# Reading a nanobody interface on a glutathione-dependent peroxiredoxin

The starting design is a nanobody that lays its CDR3 loop along a strand of its target, a glutathione-dependent peroxiredoxin. CDR1 and CDR2 cover a neighbouring helix end and loop, and a few framework residues touch the margins.

Target sequence: MRKKELQLILIINRRDNMQNYSLLFKDKRVAIFGLPGAFTPTCSSKHLPEYEAMADELLQHVDDIYCVSVNDKFVMDAWANSLNIEKVKTIPDGNGDFTSEILMLVDKSNKGFGKRSWRYSAILKDGVIEKMFIEEGKGHNVPTDYDPYEVSDPKTMLKYLKGE

Starting nanobody: QVQLQESGGGLVQAGGSLRLSCAASGRTDDIFRIGWFRQAPGKEREFVATVEWSTDRTVYADFVKGRFTLSRDNAKNMVYLQMNSLKPEDTAVYYCGALVRDPRSSVRSFIMYWGQGTQVTVSS

The two are predicted to dock like this:
């Protein structure tokens, strides 16, 4: 079971399989959230753990929950294990291709991170964006202490999913 | 609301060119990104090219490989897709799609609006 899921994730992250995101998300309603990086403070203390903690409620409305980050598979696997993540699935977007396609790839070189994801969450239906929550002030090399987490949280997403 | 109207599709021979246009009207100041998607019969709708409204940053799908160029005329709220070196596999209905600030949401969020599509057919 776990090995089949890891193989599918590897297929998604191959450059020549960028179009296969539609196959992963085909006939599904999924929740995704993107964040600046594995092992970084807000991502590790809030964003990923909060989605894991609310995963059962979210999964009543969506088929899967994915954490997307511009990190390789080895980094994302180690990170998810360190936080005991069991229900949220990871998408290692190490080349930034998915993140670039949805216009969330930003330069974070002033933090020494290179190109990374802006913080967001979204609902995809059949591979197409249904709803997207984008943190305010998206830009390149924003001040290093500017990392808002106001609308991409699981509570805001659940409220939308419930029609509230 | 935002309304999107595509034009410029048609029949063209392989190696030829077409220019698609998308006219945006309504609450166009709330557009976050706008661009082109396509759907061939029996296939899923796929990304072609988009531009971020505030920055003019453009992203293209890999299969484009420099053959298509997205441009815009802000004064007229027009987005164009110049398609060169067309191949039979480019045959599809091309849709203009825009991700727009949701006016009914109390939080900063965006929803997708679509045009009706324009058919592009490339004969071999």
């Amino acid at each position: 079971m776990r090995k089949k899921e890891l193989q599918l994730i590897l297929i998604i992250n191959r450059r020549d399989n960028m179009q296969n995101y539609s196959l992963l998300f085909k006939d599904k309603r999924v929740a995704i959230f993107g964040l600046p990086g594995a092992f970084t403070p807000t991502c590790s203390s809030k964003h990923l753990p909060e989605y894991e903690a609310m995963a059962d409620e979210l999964l009543q409305h969506v088929d899967d929950i994915y954490c997307v980050s511009v990190n390789d598979k080895f980094v994302m696997d180690a990170w998810a294990n360190s936080l005991n993540i069991e229900k949220v699935k990871t998408i290692p977007d190490g080349n930034g291709d998915f993140t670039s396609e949805i216009l969330m790839l930003v330069d974070k070189s002033n933090k020494g991170f290179g190109k990374r994801s802006w913080r967001y969450s979204a609902i995809l239906k059949d591979g197409v964006i249904e709803k997207m929550f984008i943190e305010e002030g998206k830009g390149h090399n924003v001040p290093t202490d500017y990392d808002p987490y106001e609308v991409s949280d699981p509570k805001t997403m659940l409220k939308y999913l419930k029609g509230e | 609301q935002v309304q999107l109207q595509e034009s410029g599709g048609g029949l063209v021979q392989a190696g030829g060119s077409l220019r698609l246009s998308c006219a945006a009207s309504g609450r166009t100041d709330d557009i976050f990104r706008i661009g082109w998607f396509r759907q061939a019969p029996g296939k899923e709708r796929e990304f072609v090219a988009t531009v971020e409204w505030s920055t003019d940053r453009t992203v293209y799908a890999d299969f484009v490989k420099g053959r298509f160029t997205l441009s815009r005329d802000n004064a007229k709220n027009m987005v164009y897709l110049q398609m060169n070196s067309l191949k039979p596999e480019d045959t599809a209905v091309y849709y203009c799609g825009a991700l727009v600030r949701d006016p009914r949401s109390s939080v900063r969020s965006f929803i997708m609006y679509w045009g009706q599509g324009t058919q592009v057919t490339v004969s071999s």

Residues are numbered sequentially along each chain, not by an antibody scheme. The strand under CDR3 includes the target's Lys131, Met132, Phe133 and Ile134, with Glu136 just beyond it. The patch under CDR1 and CDR2 runs from the target's Ser100 to Leu105, with its Lys138 nearby.

All structures and binding changes here are computed predictions, and none has been checked by experiment. Each mutant is built from the current lead, the best design so far, and compared with it.

## CDR3 and the target strand

The first mutant, R104D, reverses the charge of a CDR3 arginine that has no lasting contact with the target. By the score, it is level with the starting design. The aspartate finds no partner either, which probably explains why the charge matters so little. The starting design remains the current lead.

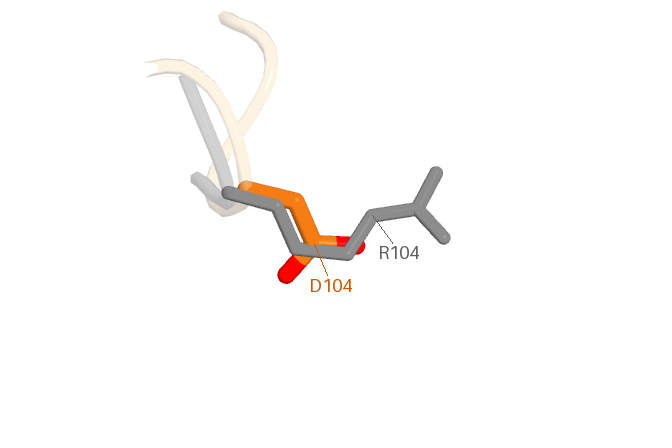
R104D, with no target residue near enough to draw; close-ups show the old side chain in gray, the new in orange and target residues in blue. Only one of the repeated predictions is pictured each time, with dashes for its possible hydrogen bonds; some don't hold up in repeat predictions, and the text doesn't count them.

S105F puts a large aromatic ring in place of a serine that only grazes the target's Lys131. This mutant is far inferior by the score, and no reliable binding arrangement emerges. A lightly contacting residue need not have space around it: the ring may crowd the target or disturb the shape of CDR3.

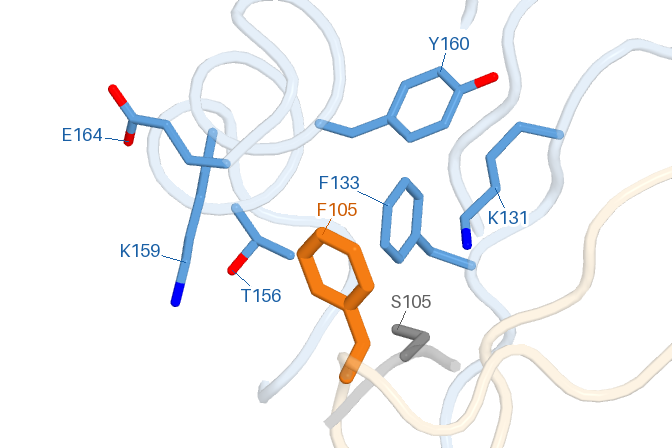
S105F beside the target's Lys131, Phe133, Thr156, Lys159, Tyr160 and Glu164.

Next come R57Q, F110S and I111V together. In CDR2, Arg57 hydrogen-bonds to the backbone of the target's Leu105, though it also lies near the like-charged Lys138. In CDR3, Phe110 pairs backbone to backbone with the target's Met132 and rests against Ile134, while Ile111 leans on the target's Lys131.

The score puts this mutant far below the lead, and its placement is uncertain. Serine and valine offer less hydrophobic surface, which could loosen the loop's hold on the strand, but the Arg57 change may also contribute.

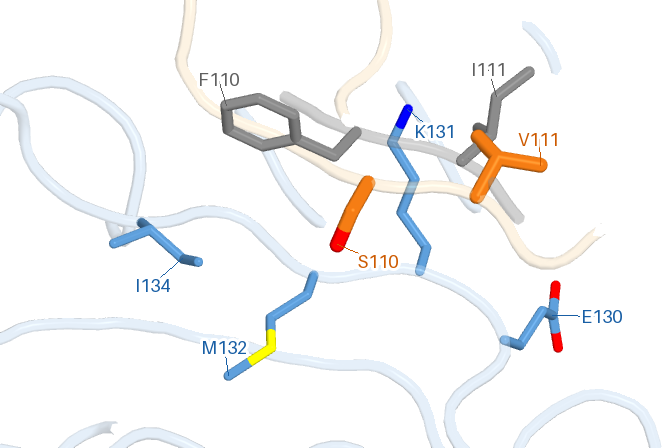
F110S and I111V with the target's Glu130, Lys131, Met132 and Ile134.

V107W enlarges a valine that sits against the target's Phe133. The result is greatly inferior by the score, with no trustworthy model of the complex. Tryptophan could in principle stack with phenylalanine, but it is probably too bulky for a spot that valine fits.

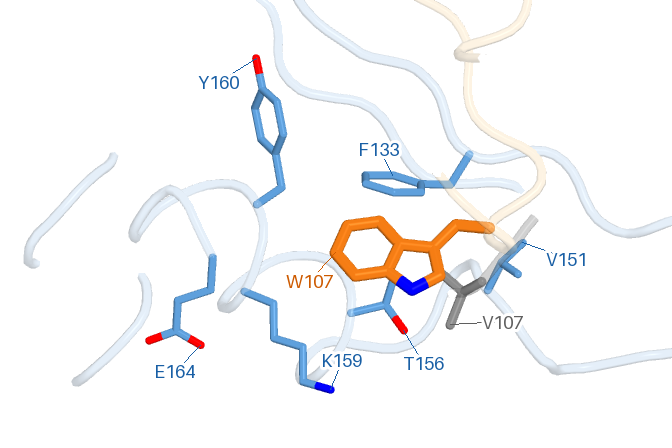
V107W among the target's Phe133, Val151, Thr156, Lys159, Tyr160 and Glu164.

## CDR2 and its neighbours

The nanobody's Glu52 forms a salt bridge with the target's Lys138, and E52D keeps the charge while shortening the side chain by one carbon. This mutant is inferior by the score.

The aspartate only brushes the target's Lys138 and Leu103. Elsewhere, Arg57 loses its hydrogen bond to the target's Leu105, and Val59 comes away from the target's Leu103. Val107 gains a contact with the target's Val151, evidently too little to compensate. The salt bridge seems to need glutamate's reach, and it may help seat the rest of CDR2.

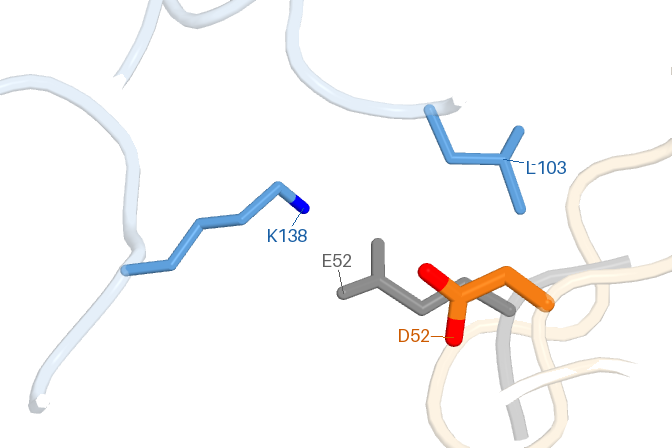
E52D with the target's Leu103 and Lys138.

The following mutant combines V59N, D102W and M112F. Val59 lies against the target's Ser100 and Leu103, Asp102 makes a salt bridge with the target's Lys131, and Met112 just reaches the target's Ile129 and Glu130.

By the score, the combination is much inferior, and the nanobody cannot be placed with confidence. It makes a hydrophobic contact polar, removes a charge pair and adds two rings, so there are several possible causes and no way to separate them here.

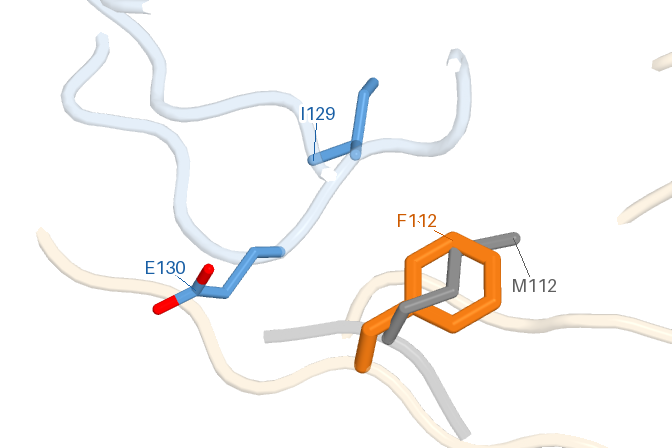
M112F near the target's Ile129 and Glu130, with the mutant laid onto the earlier design's pose.

T50N changes a CDR2 threonine that only skims the target's Glu101 and Leu103. The score rates this mutant superior. Asn50 forms a hydrogen bond to the backbone of the target's Glu101, and the likely reason for the gain is that its amide reaches a group the threonine hydroxyl could not. The T50N mutant becomes the current lead.

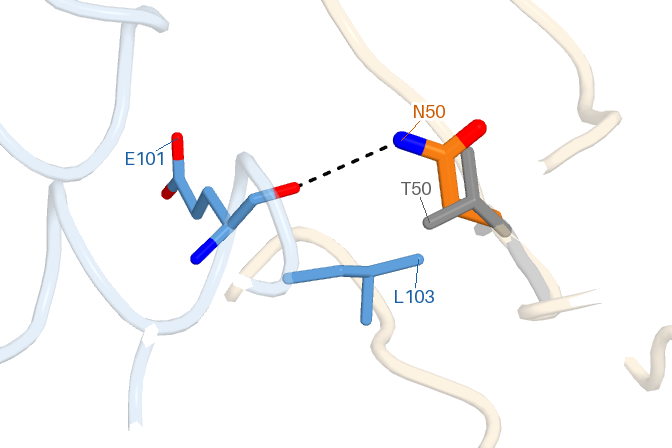
T50N next to the target's Glu101 and Leu103.

On that background come R57Y, V59K and L99M. Arg57 now has only glancing contact with the target's Ser100 and Leu103. Val59 nestles against those two residues and Glu101, while Leu99 in CDR3 meets the target's Met132.

This mutant is far inferior by the score and has no dependable docked position. Lysine might seem a good partner for the target's Glu101, but it replaces a compact hydrophobic group beside Leu103. That is one plausible cost, though the tyrosine or methionine could equally be responsible.

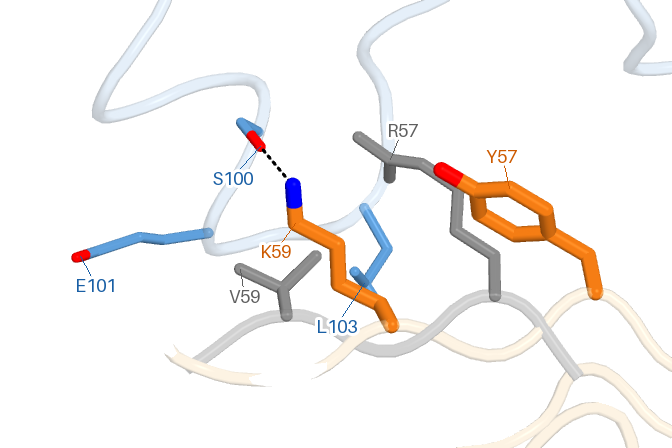
V59K and R57Y over the target's Ser100, Glu101 and Leu103.

## The CDR3 aspartate facing the target's Lys131

D102Y, made alone, replaces the aspartate in the salt bridge to the target's Lys131 with tyrosine. It proves much inferior by the score, leaving the complex poorly defined. Tyrosine is both neutral and large, so either lost charge or added bulk could explain this.

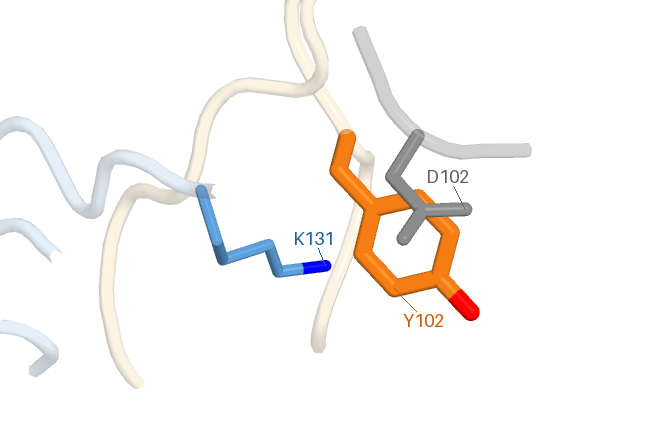
D102Y and the target's Lys131, with the mutant superimposed on the earlier design's pose.

D102E gives the same salt-bridging position a longer side chain of the same charge. By the score it is also far inferior, and again no clear pose is found. Negative charge alone is apparently not enough, and the extra carbon may put the carboxylate in the wrong place.

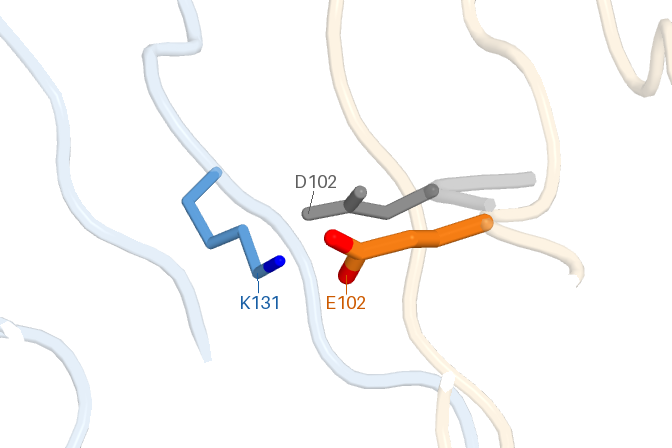
D102E facing the target's Lys131, shown in the earlier design's pose.

D102N keeps roughly the size of that aspartate but makes it a neutral amide. This mutant too is greatly inferior by the score, with no convincing placement. Together, the three substitutions suggest that the position needs both the charge and the short length of aspartate, whether to meet the lysine or to hold the loop in shape. The lead keeps Asp102.

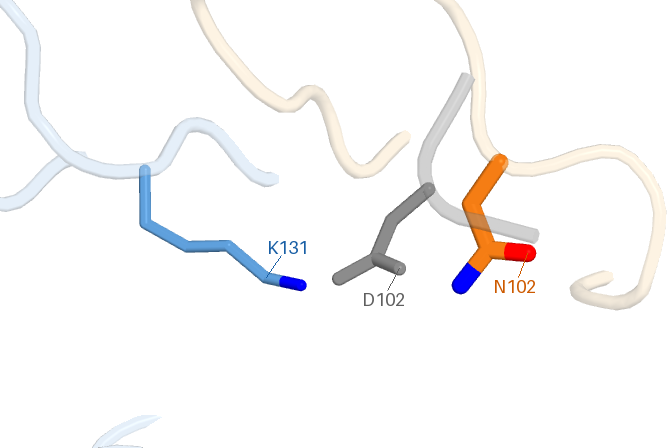
D102N by the target's Lys131, overlaid on the earlier design's pose.

## The far end of the strand

R33H, R108H and S109R arrive in one mutant. In the current lead, Arg33 of CDR1 rests on the target's Leu103. Arg108 hydrogen-bonds to the backbone of the target's Ile134 and lies along Glu136, forming a salt bridge with it. Ser109 hydrogen-bonds to the target's Lys131 and fits against both that lysine and Phe133.

The score finds the mutant far inferior, and its binding mode is unresolved. Histidine at 108 would be shorter and mostly uncharged, while arginine at 109 would bring bulk and positive charge next to a lysine. Neither can be singled out, and the effect of His33 is unknown.

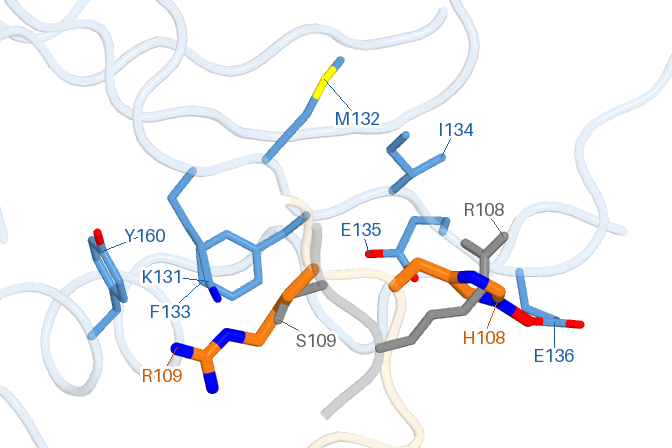
R108H and S109R along the target's Lys131 to Glu136, with its Tyr160 also drawn.

R108F changes only the arginine that grips the target's Ile134 backbone and Glu136. It is inferior by a wide margin in the score, and yields no credible pose. A phenyl ring can supply neither the hydrogen bond nor the salt bridge, which is the likely problem.

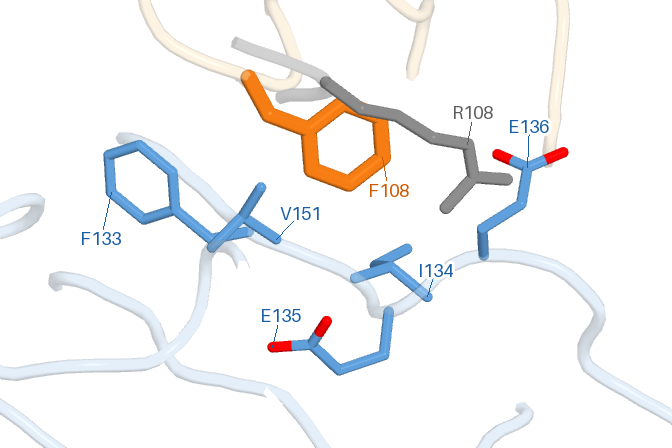
R108F placed in the earlier design's pose, with the target's Phe133 to Glu136 and Val151.

R108L offers those same target residues a smaller, aliphatic side chain. Once more the mutant is far inferior by the score and cannot be reliably positioned. With both hydrophobic replacements faring so poorly, arginine's charged, hydrogen-bonding tip appears to be what counts. The T50N mutant is still the lead.

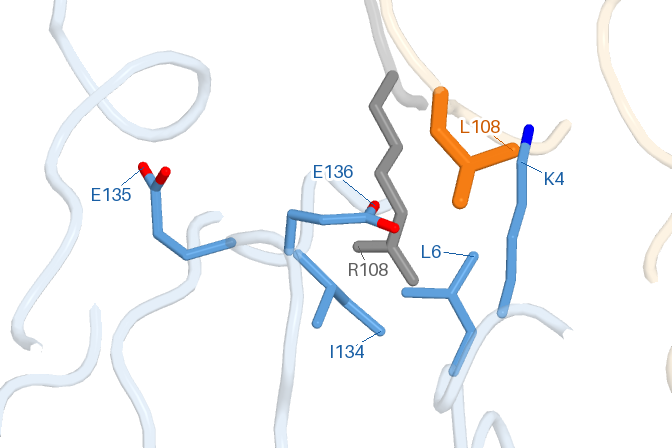
R108L with the target's Lys4, Leu6, Ile134, Glu135 and Glu136.

## Around the target's Leu103

Another mutant joins R33F, N50T and R104D. Arg33 lies against the target's Leu103, Asn50 holds its hydrogen bond to the backbone of the target's Glu101, and Arg104 has no persistent partner. By the score, this mutant is far superior, and it takes over as the lead.

The nanobody shifts its pose. Phe33 sits on the target's Leu103, the restored Thr50 gives up the hydrogen bond, and Asp104 still has no steady contact.

This sequence differs from the earlier R104D mutant only at position 33. Since that mutant merely matched the starting design, Phe33 is the likely source of the gain, at least with Asp104 present. A hydrophobic ring plausibly suits a leucine surface better than a charged arginine does.

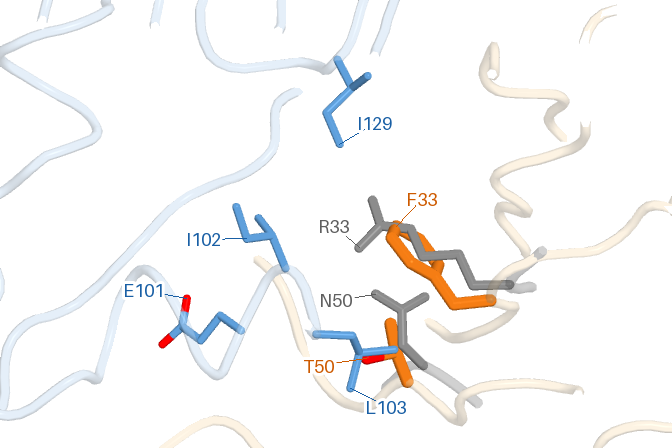
R33F and N50T with the target's Glu101, Ile102, Leu103 and Ile129.

## The resulting complex

That last mutant is the best design overall, far superior to the start by the score and with a confidently predicted interface. It carries just R33F and R104D, because position 50 has returned to threonine.

Final nanobody: QVQLQESGGGLVQAGGSLRLSCAASGRTDDIFFIGWFRQAPGKEREFVATVEWSTDRTVYADFVKGRFTLSRDNAKNMVYLQMNSLKPEDTAVYYCGALVRDPDSSVRSFIMYWGQGTQVTVSS

The contacts along the target strand persist, and several others appear. The nanobody's Glu44 forms a salt bridge with the target's Lys26, while its Phe32, Val107 and Met112 settle against the target's Lys138, Val151 and Ile129, respectively. Some like charges remain close, with the nanobody's Glu44, Arg57 and Asp62 near the target's Asp126, Lys138 and Asp97.

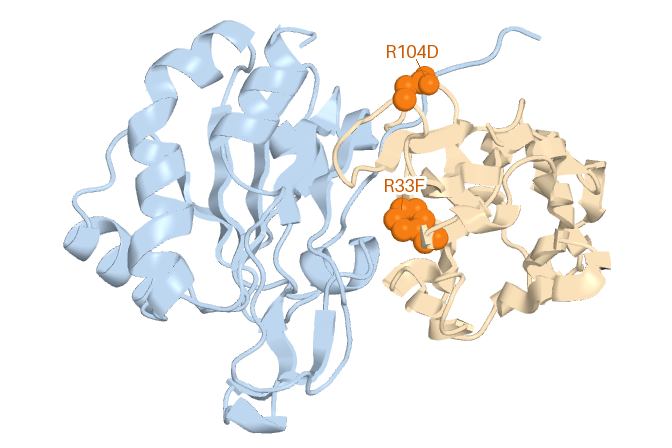
The whole final complex, with the target in pale blue, the nanobody in pale orange and side chains that differ from the start as orange spheres.

## What this target wants from a binder

The predictions favor a CDR3 that follows the target strand from Lys131 to Ile134, with precisely fitted charges at either end. That means a short aspartate at nanobody position 102 for the target's Lys131, and an arginine at 108 for the target's Glu136 and Ile134 backbone. The nanobody's Leu99, Ser109, Phe110 and Ile111 also line the strand and look worth keeping, though they were changed only in combinations.

On the neighbouring patch, the predictions favor phenylalanine at 33 over the target's Leu103, and a glutamate at 52 long enough to reach the target's Lys138. Asparagine at 50 helps alongside Arg33 but is untested with Phe33. Position 104 appears to accept either charge.

They argue against large aromatics at 105 and 107, hydrophobic replacements for Arg108, and even conservative swaps at Asp102 and Glu52, where side-chain length seems to matter along with charge.